# Shaping a minibinder for an Actinomycetes amino acid transporter

The target is an amino acid transporter from Actinomycetes.

Target sequence: MLPIGEMLRVLNALEAAGCEVWVAGGWGIDVLIGRVTREHHDLDLLHRAEQEPLVIGELESSGYAERPGAVPGRPARFVMTDGRGHELDLHPLHIAGDGSAVQHLDDRGAAFHYPAAAFVTGTIEGVRVRCLSVDQQVAFHQGYDPRDRDLRDMASLRAAFGVTTHF

Starting binder sequence: SFSFTEEDRGLSDEQLAEKAKKEWKKAKEDVKTDPAAREAVGEAKIRKFIISQFIKELAEAGDYAAAEELLREHPEQAHVLYFQTPQ

Predicted complex (target, then binder):
Amino acid sequence: MLPIGEMLRVLNALEAAGCEVWVAGGWGIDVLIGRVTREHHDLDLLHRAEQEPLVIGELESSGYAERPGAVPGRPARFVMTDGRGHELDLHPLHIAGDGSAVQHLDDRGAAFHYPAAAFVTGTIEGVRVRCLSVDQQVAFHQGYDPRDRDLRDMASLRAAFGVTTHF
Amino acid sequence: SFSFTEEDRGLSDEQLAEKAKKEWKKAKEDVKTDPAAREAVGEAKIRKFIISQFIKELAEAGDYAAAEELLREHPEQAHVLYFQTPQ
């Protein structure tokens, strides 16, 4: 489990180092809502690809190391763990001048495109945190058989924002 | 699609989660047993669901090469692997 104190510790270290990161996944939803709605297993982060050496270096200083063999792996994502049960899922983005972004999925040219509007700021525990938008989270939660936590997260977004979801 | 309703006011996070699970289970069962429910969802959406579920099942079984190959044929389903933890 990765508790809010560890999330905020990691985010503070990255911010102090000048790294721009956006919280995605389950923690990203709680940041949008502004409160902890459940326990979270890991922390999903999007980072600027050009800042990746600085991101990795700072996370190493915070006790994390890359776990080899993550799937999907680079270029799409990689995993860092601290040996204390905390897991970070890192996703490099190439962000254009207009604020839109590309995440390379493989070495053959497959890519996922984010609109500039996907990148917003939420607040949790009085701390401003960069995260994915409500619309982007809803877009990521469709087209597959959801786990219980996915259903829970979509119910939480509906309750907080009045949005319609796919499940 | 699913929306928050007035009945949901006053429910705790746990109660909302349990209601969401029941609603999804019912919706899934309706698609299997009711032609009108299948018609309302649409064949293309059901096909995309089946493909995405198969990708997730391959990854969960440890056959990540097969999962990635199938995802390459369906790049609009990329989120299935990246914001869903396969372990």

Every structure and binding effect here is computed rather than measured.

## Around the target's G143 and L151

The first step changes Q to L at position 77 of the binder, and this variant will presumably bind more strongly than the start. In a binder loop, Q77 grazes the target's G143, while L77 has no lasting partner. An unfavorable approach of binder K56 to target R147 disappears, but so does some packing by binder V80 and F83, leaving the gain without a clear cause. This variant becomes the baseline, the best design so far, on which later edits are made.

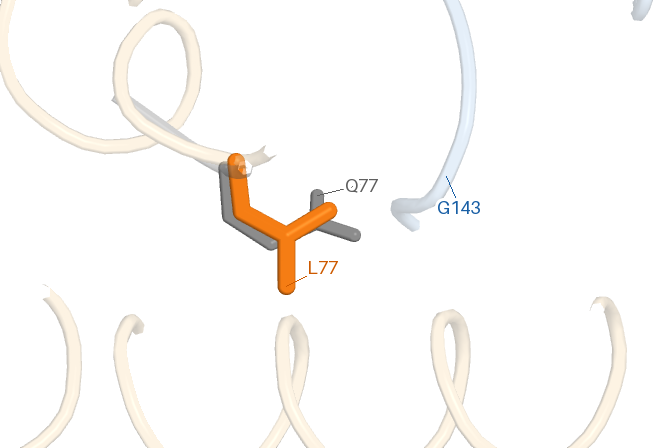
Q to L at position 77 near target G143, with the old side chain gray, the new one orange and the target blue. Dashes in these pictures mark polar contacts in a single prediction; a bond that most other predictions lack is treated as absent in the text.

A to L at position 20 seems to diminish predicted affinity sharply. A20, in the binder's first helix, rests against the target's L151, and with leucine no reliable bound arrangement emerges. The space probably suits a methyl group but nothing as bulky as leucine, so A20 stays.

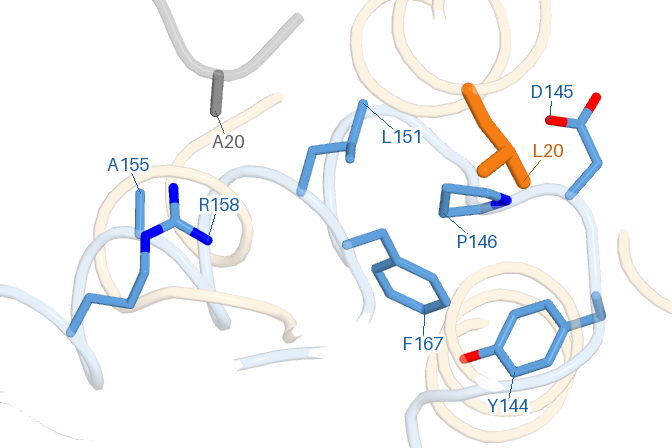
A to L at position 20, overlaid on the baseline pose, near target P146, L151, A155 and F167.

## The terminal loops and the target's Y144

With Q to S at position 84, modelled affinity stays about where it was. Q84, in the binder's tail, lies against the target's Y144 and hydrogen bonds to it, whereas the shorter serine hardly reaches it. Binder V80 picks up contact with that ring, perhaps compensating. The baseline keeps Q84.

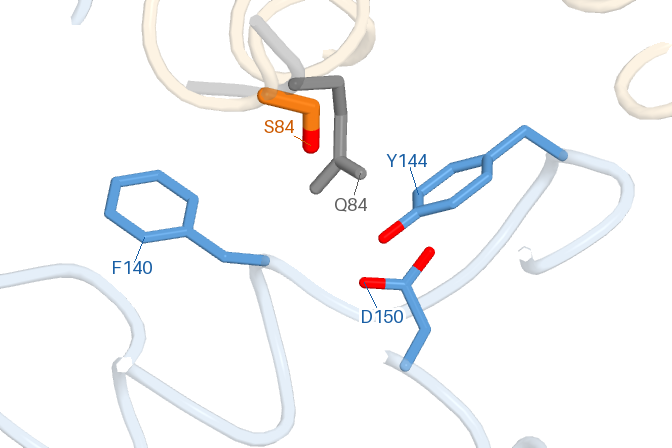
Q to S at position 84, with target F140, Y144 and D150.

When S to E at position 3 is introduced, predicted binding holds steady. This loop residue trades a hydrogen bond to the target's T164 for simple packing against it, suggesting that the bond is dispensable. S3 remains.

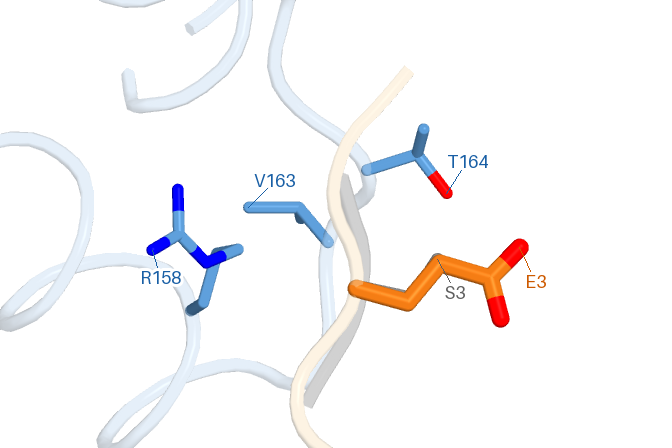
S to E at position 3, with target R158, V163 and T164.

The next edit is F to Y at position 49, and the modelled hold is neither tighter nor looser. Either ring, projecting from the binder's third helix, lies against the target's Y144 and D145. Tyrosine adds a hydrogen bond to D145, which may only repay the cost of taking both groups away from water. F49 is retained.

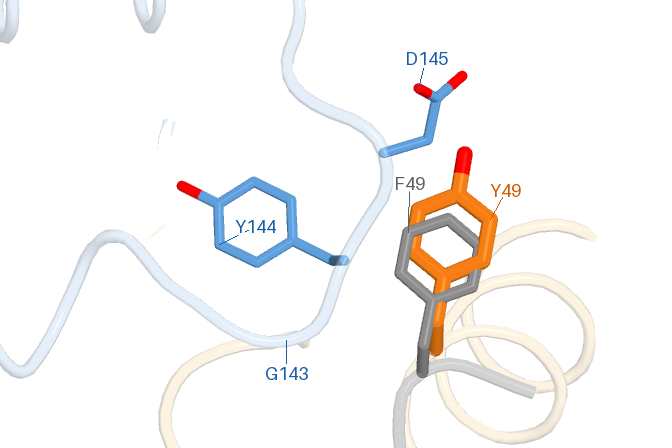
F to Y at position 49, with target G143, Y144 and D145.

A variant combining F to L at position 2 with A to V at position 17 will presumably bind far more weakly than the baseline. The binder's F2 nestles among target R158, H166 and F167 and pairs its backbone with T165, while A17 in the first helix meets target R152. The variant has no dependable docked structure. Lost aromatic surface or crowding by the branched valine could be responsible, and neither edit is kept.

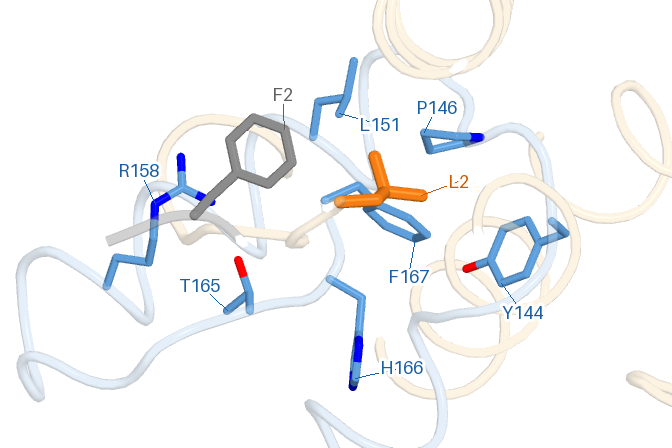
F to L at position 2, overlaid on the baseline pose, near target R158, T165, H166 and F167.

## The binder's third and fourth helices

K to Y at position 48 seems to lower computed affinity. Both side chains only skim the target's G143 from the third helix, so the contacts do not explain the decline. K48 stays.

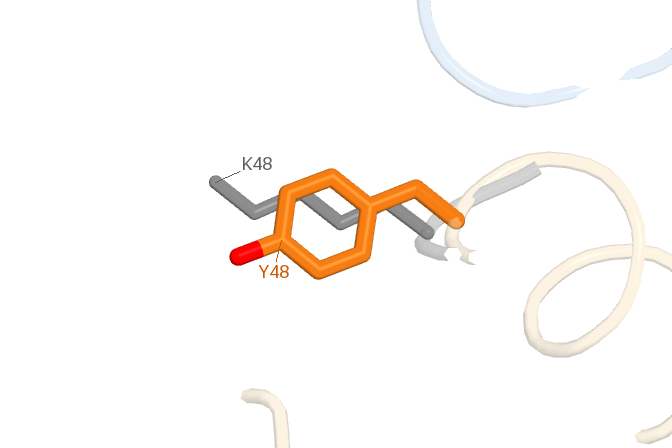
K to Y at position 48, with no target residue close enough to draw.

With K to E at position 45 and E to Q at position 68, predicted affinity rises. Position 45, in the third helix, has no stable partner before or after. Position 68, in the fourth, shifts a glancing contact from target P72 to D106. Elsewhere, binder V80 and F83 settle against target Y144 and F112, respectively. Altered charge may help the binder seat itself, but neither edit can be credited alone. Both join the baseline.

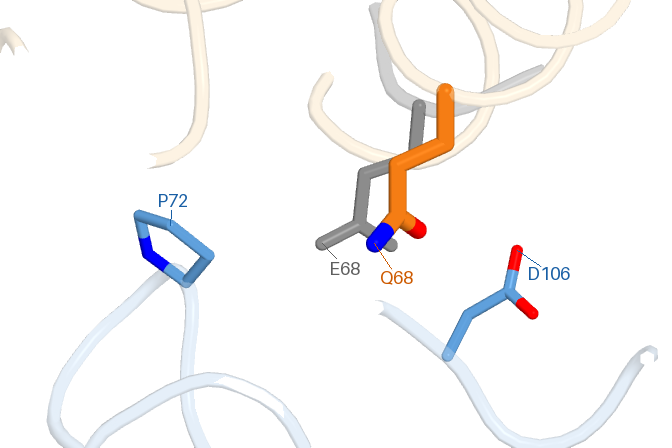
E to Q at position 68, with target P72 and D106.

When S to G at position 52 is introduced, modelled binding improves. S52 in the third helix hydrogen bonds to the backbone of target G143 and touches Y144, while glycine merely brushes G143. However, binder Q53 gains a backbone hydrogen bond with target G143, binder K56 meets target Y144, and binder E45 bonds to target H166. Glycine usually destabilizes a helix, but here removing a side chain may let the target loop fit more closely. G52 is carried forward.

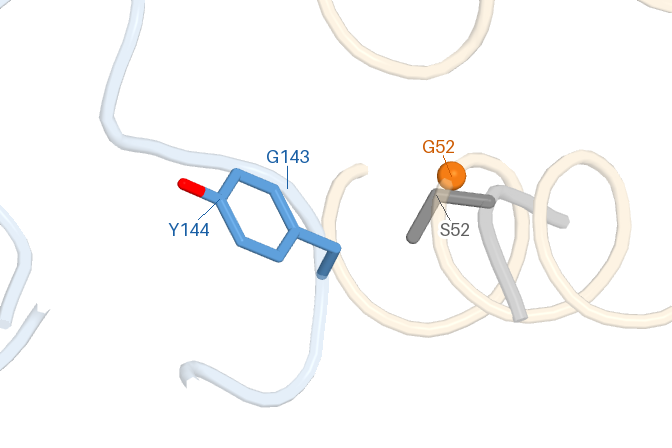
S to G at position 52, with target G143 and Y144.

## The binder's tail and the target's Q142 to D145 loop

Changing T to W at position 85 leaves the predicted grip essentially unchanged. In the baseline, this tail residue makes only faint contacts with target D42, R77, D89 and R147. Tryptophan makes equally faint ones with V71 and P72, apparently finding no pocket to fill. T85 remains.

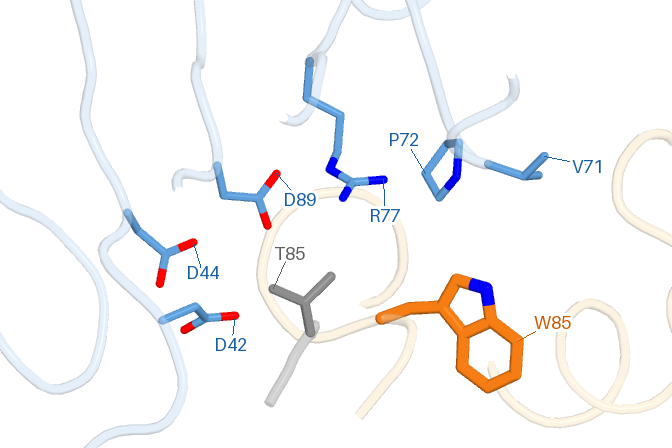
T to W at position 85, near target D42, V71, P72, R77 and D89.

The variant with L to D at position 77 is expected to bind more weakly than the baseline. By now L77 lightly touches the target's Q142 and G143, whereas aspartate makes no consistent contact. Since leucine also outranks glutamine, this loop position may prefer a nonpolar side chain. L77 stays.

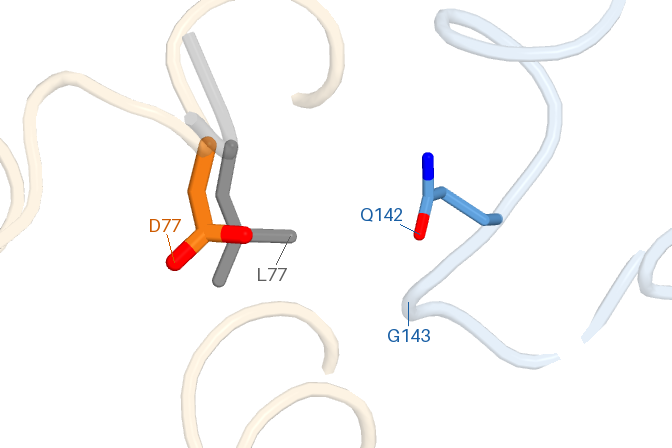
L to D at position 77, with target Q142 and G143.

Pairing F to L at position 49 with Q to F at position 53 seems to diminish modelled affinity. L49 meets target G143 and Y144 but no longer D145. F53 loses the hydrogen bonds that Q53 makes to the target backbone at G143 and D145, and binder K56 also loses its bond to D145. The broken polar network is a plausible cause, though the edits are not tested separately. Both are dropped.

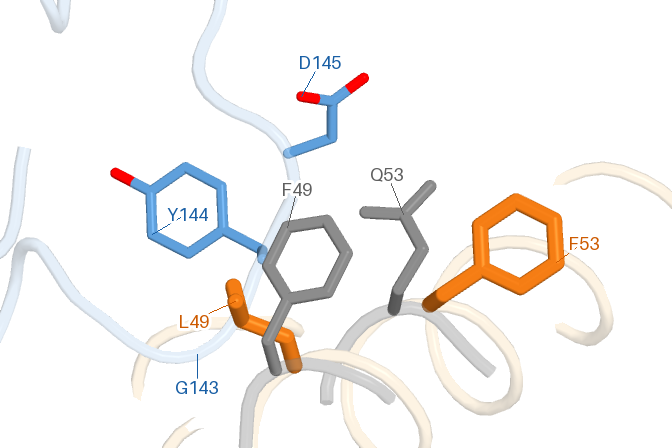
F to L at position 49 and Q to F at position 53, with target G143, Y144 and D145.

With Q to T at position 87, computed affinity hardly moves. The binder's last residue only grazes target R149, so threonine probably gives up little by losing that contact. Q87 is retained.

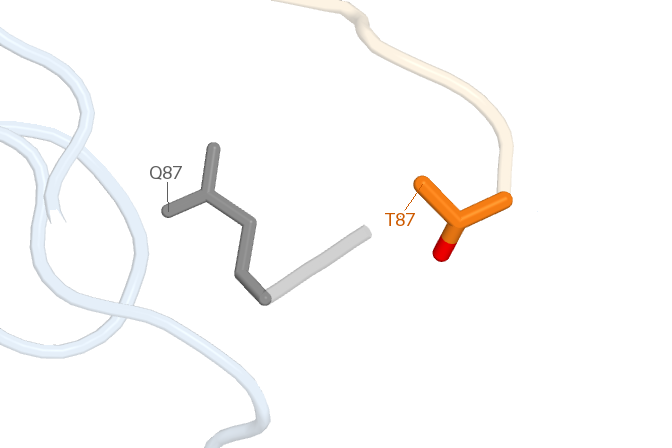
Q to T at position 87, with the old binder overlaid on the new pose and no target residue close enough to draw.

## Near the target's R108, R149, V71 and R35

When E to G at position 69 is introduced, predicted binding holds steady. The fourth helix loses a salt bridge to the target's R108, a pairing perhaps worth little because water competes for both charges. The baseline keeps E69.

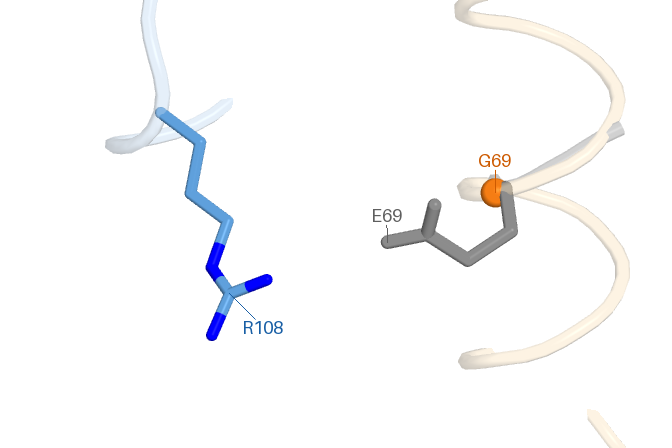
E to G at position 69, with target R108.

Next comes Q to N at position 87, and the computed hold neither tightens nor loosens. Asparagine skims target D42 and R147 as well as R149, but such light contacts appear to add little. Q87 again stays.

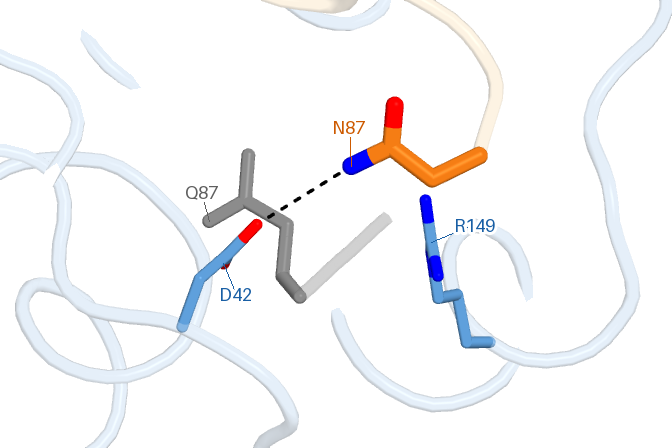
Q to N at position 87, with the old binder overlaid on the new pose, near target D42 and R149.

The variant with Y to W at position 64 will presumably bind on par with the baseline. The larger ring, on the fourth helix, covers target P72 in addition to V71, while binder K56 loses its packing against target Y144. These changes may cancel, and Y64 remains.

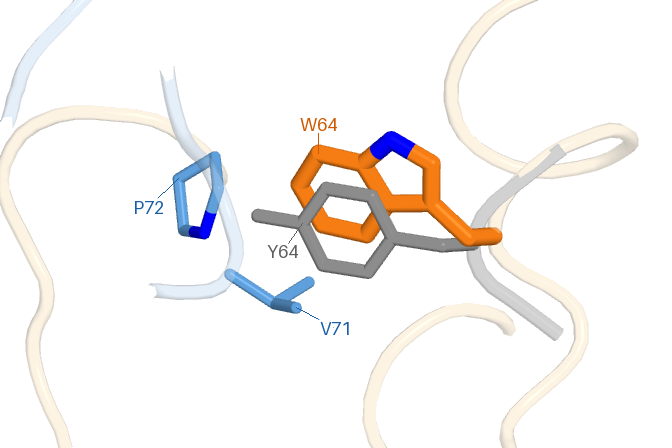
Y to W at position 64, with target V71 and P72.

D to Y at position 13 seems to reduce predicted affinity greatly. D13, in the first helix, forms a salt bridge with target R35, which the neutral tyrosine replaces with nothing stable. Binder F2 also loses its contacts with target R158, T165 and H166, suggesting that the bridge helps position the binder's N-terminal end. D13 stays.

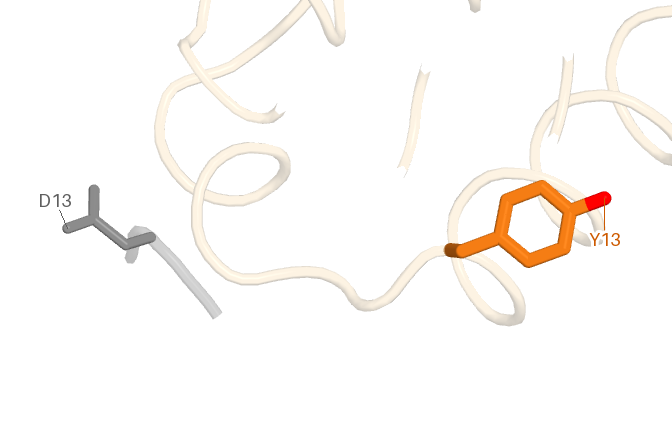
D to Y at position 13, with the old binder overlaid on the new pose and no target residue close enough to draw.

## The whole interface

The best design carries K to E at position 45, S to G at position 52, E to Q at position 68 and Q to L at position 77. It is predicted to bind far better than the start, with a confidently modelled interface.

Final binder sequence: SFSFTEEDRGLSDEQLAEKAKKEWKKAKEDVKTDPAAREAVGEAEIRKFIIGQFIKELAEAGDYAAAQELLREHPELAHVLYFQTPQ

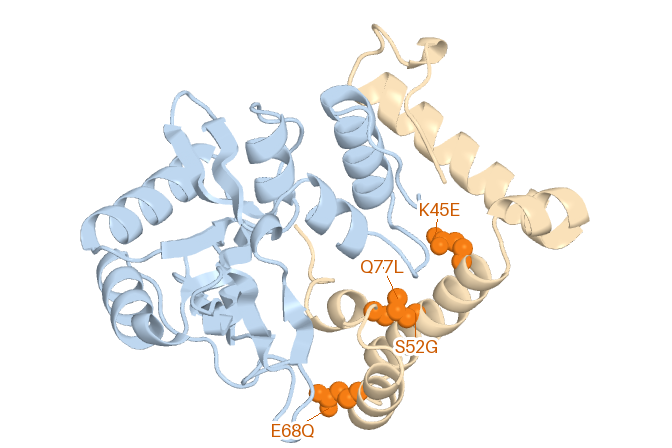
The final complex, with the target pale blue, the binder pale orange and side chains that differ from the start as orange spheres.

At the binder's N-terminal end, the predictions favor an acidic residue at position 13 facing target R35 and a small one at 20 against target L151. They also favor keeping aromatic F2 and small A17, though these are only tested together.

Along the target's Q142 to D145 loop, they favor glycine at binder position 52, lysine over tyrosine at 48 and nonpolar leucine at 77. An aromatic ring at 49 with hydrogen-bonding Q53 is supported as a pair, as is E45 with Q68. Binder W24, H79, Y82 and F83 also set their rings against the target, but no step tests them.

Binder positions 3, 64, 69, 84, 85 and 87 tolerate the edits tried without benefiting, so an extra contact is no guarantee of a gain. Above all, the predictions advise against adding bulk where the first helix meets the target, giving up the salt bridge to target R35, or disturbing the contacts along the target's G143 to D145 backbone.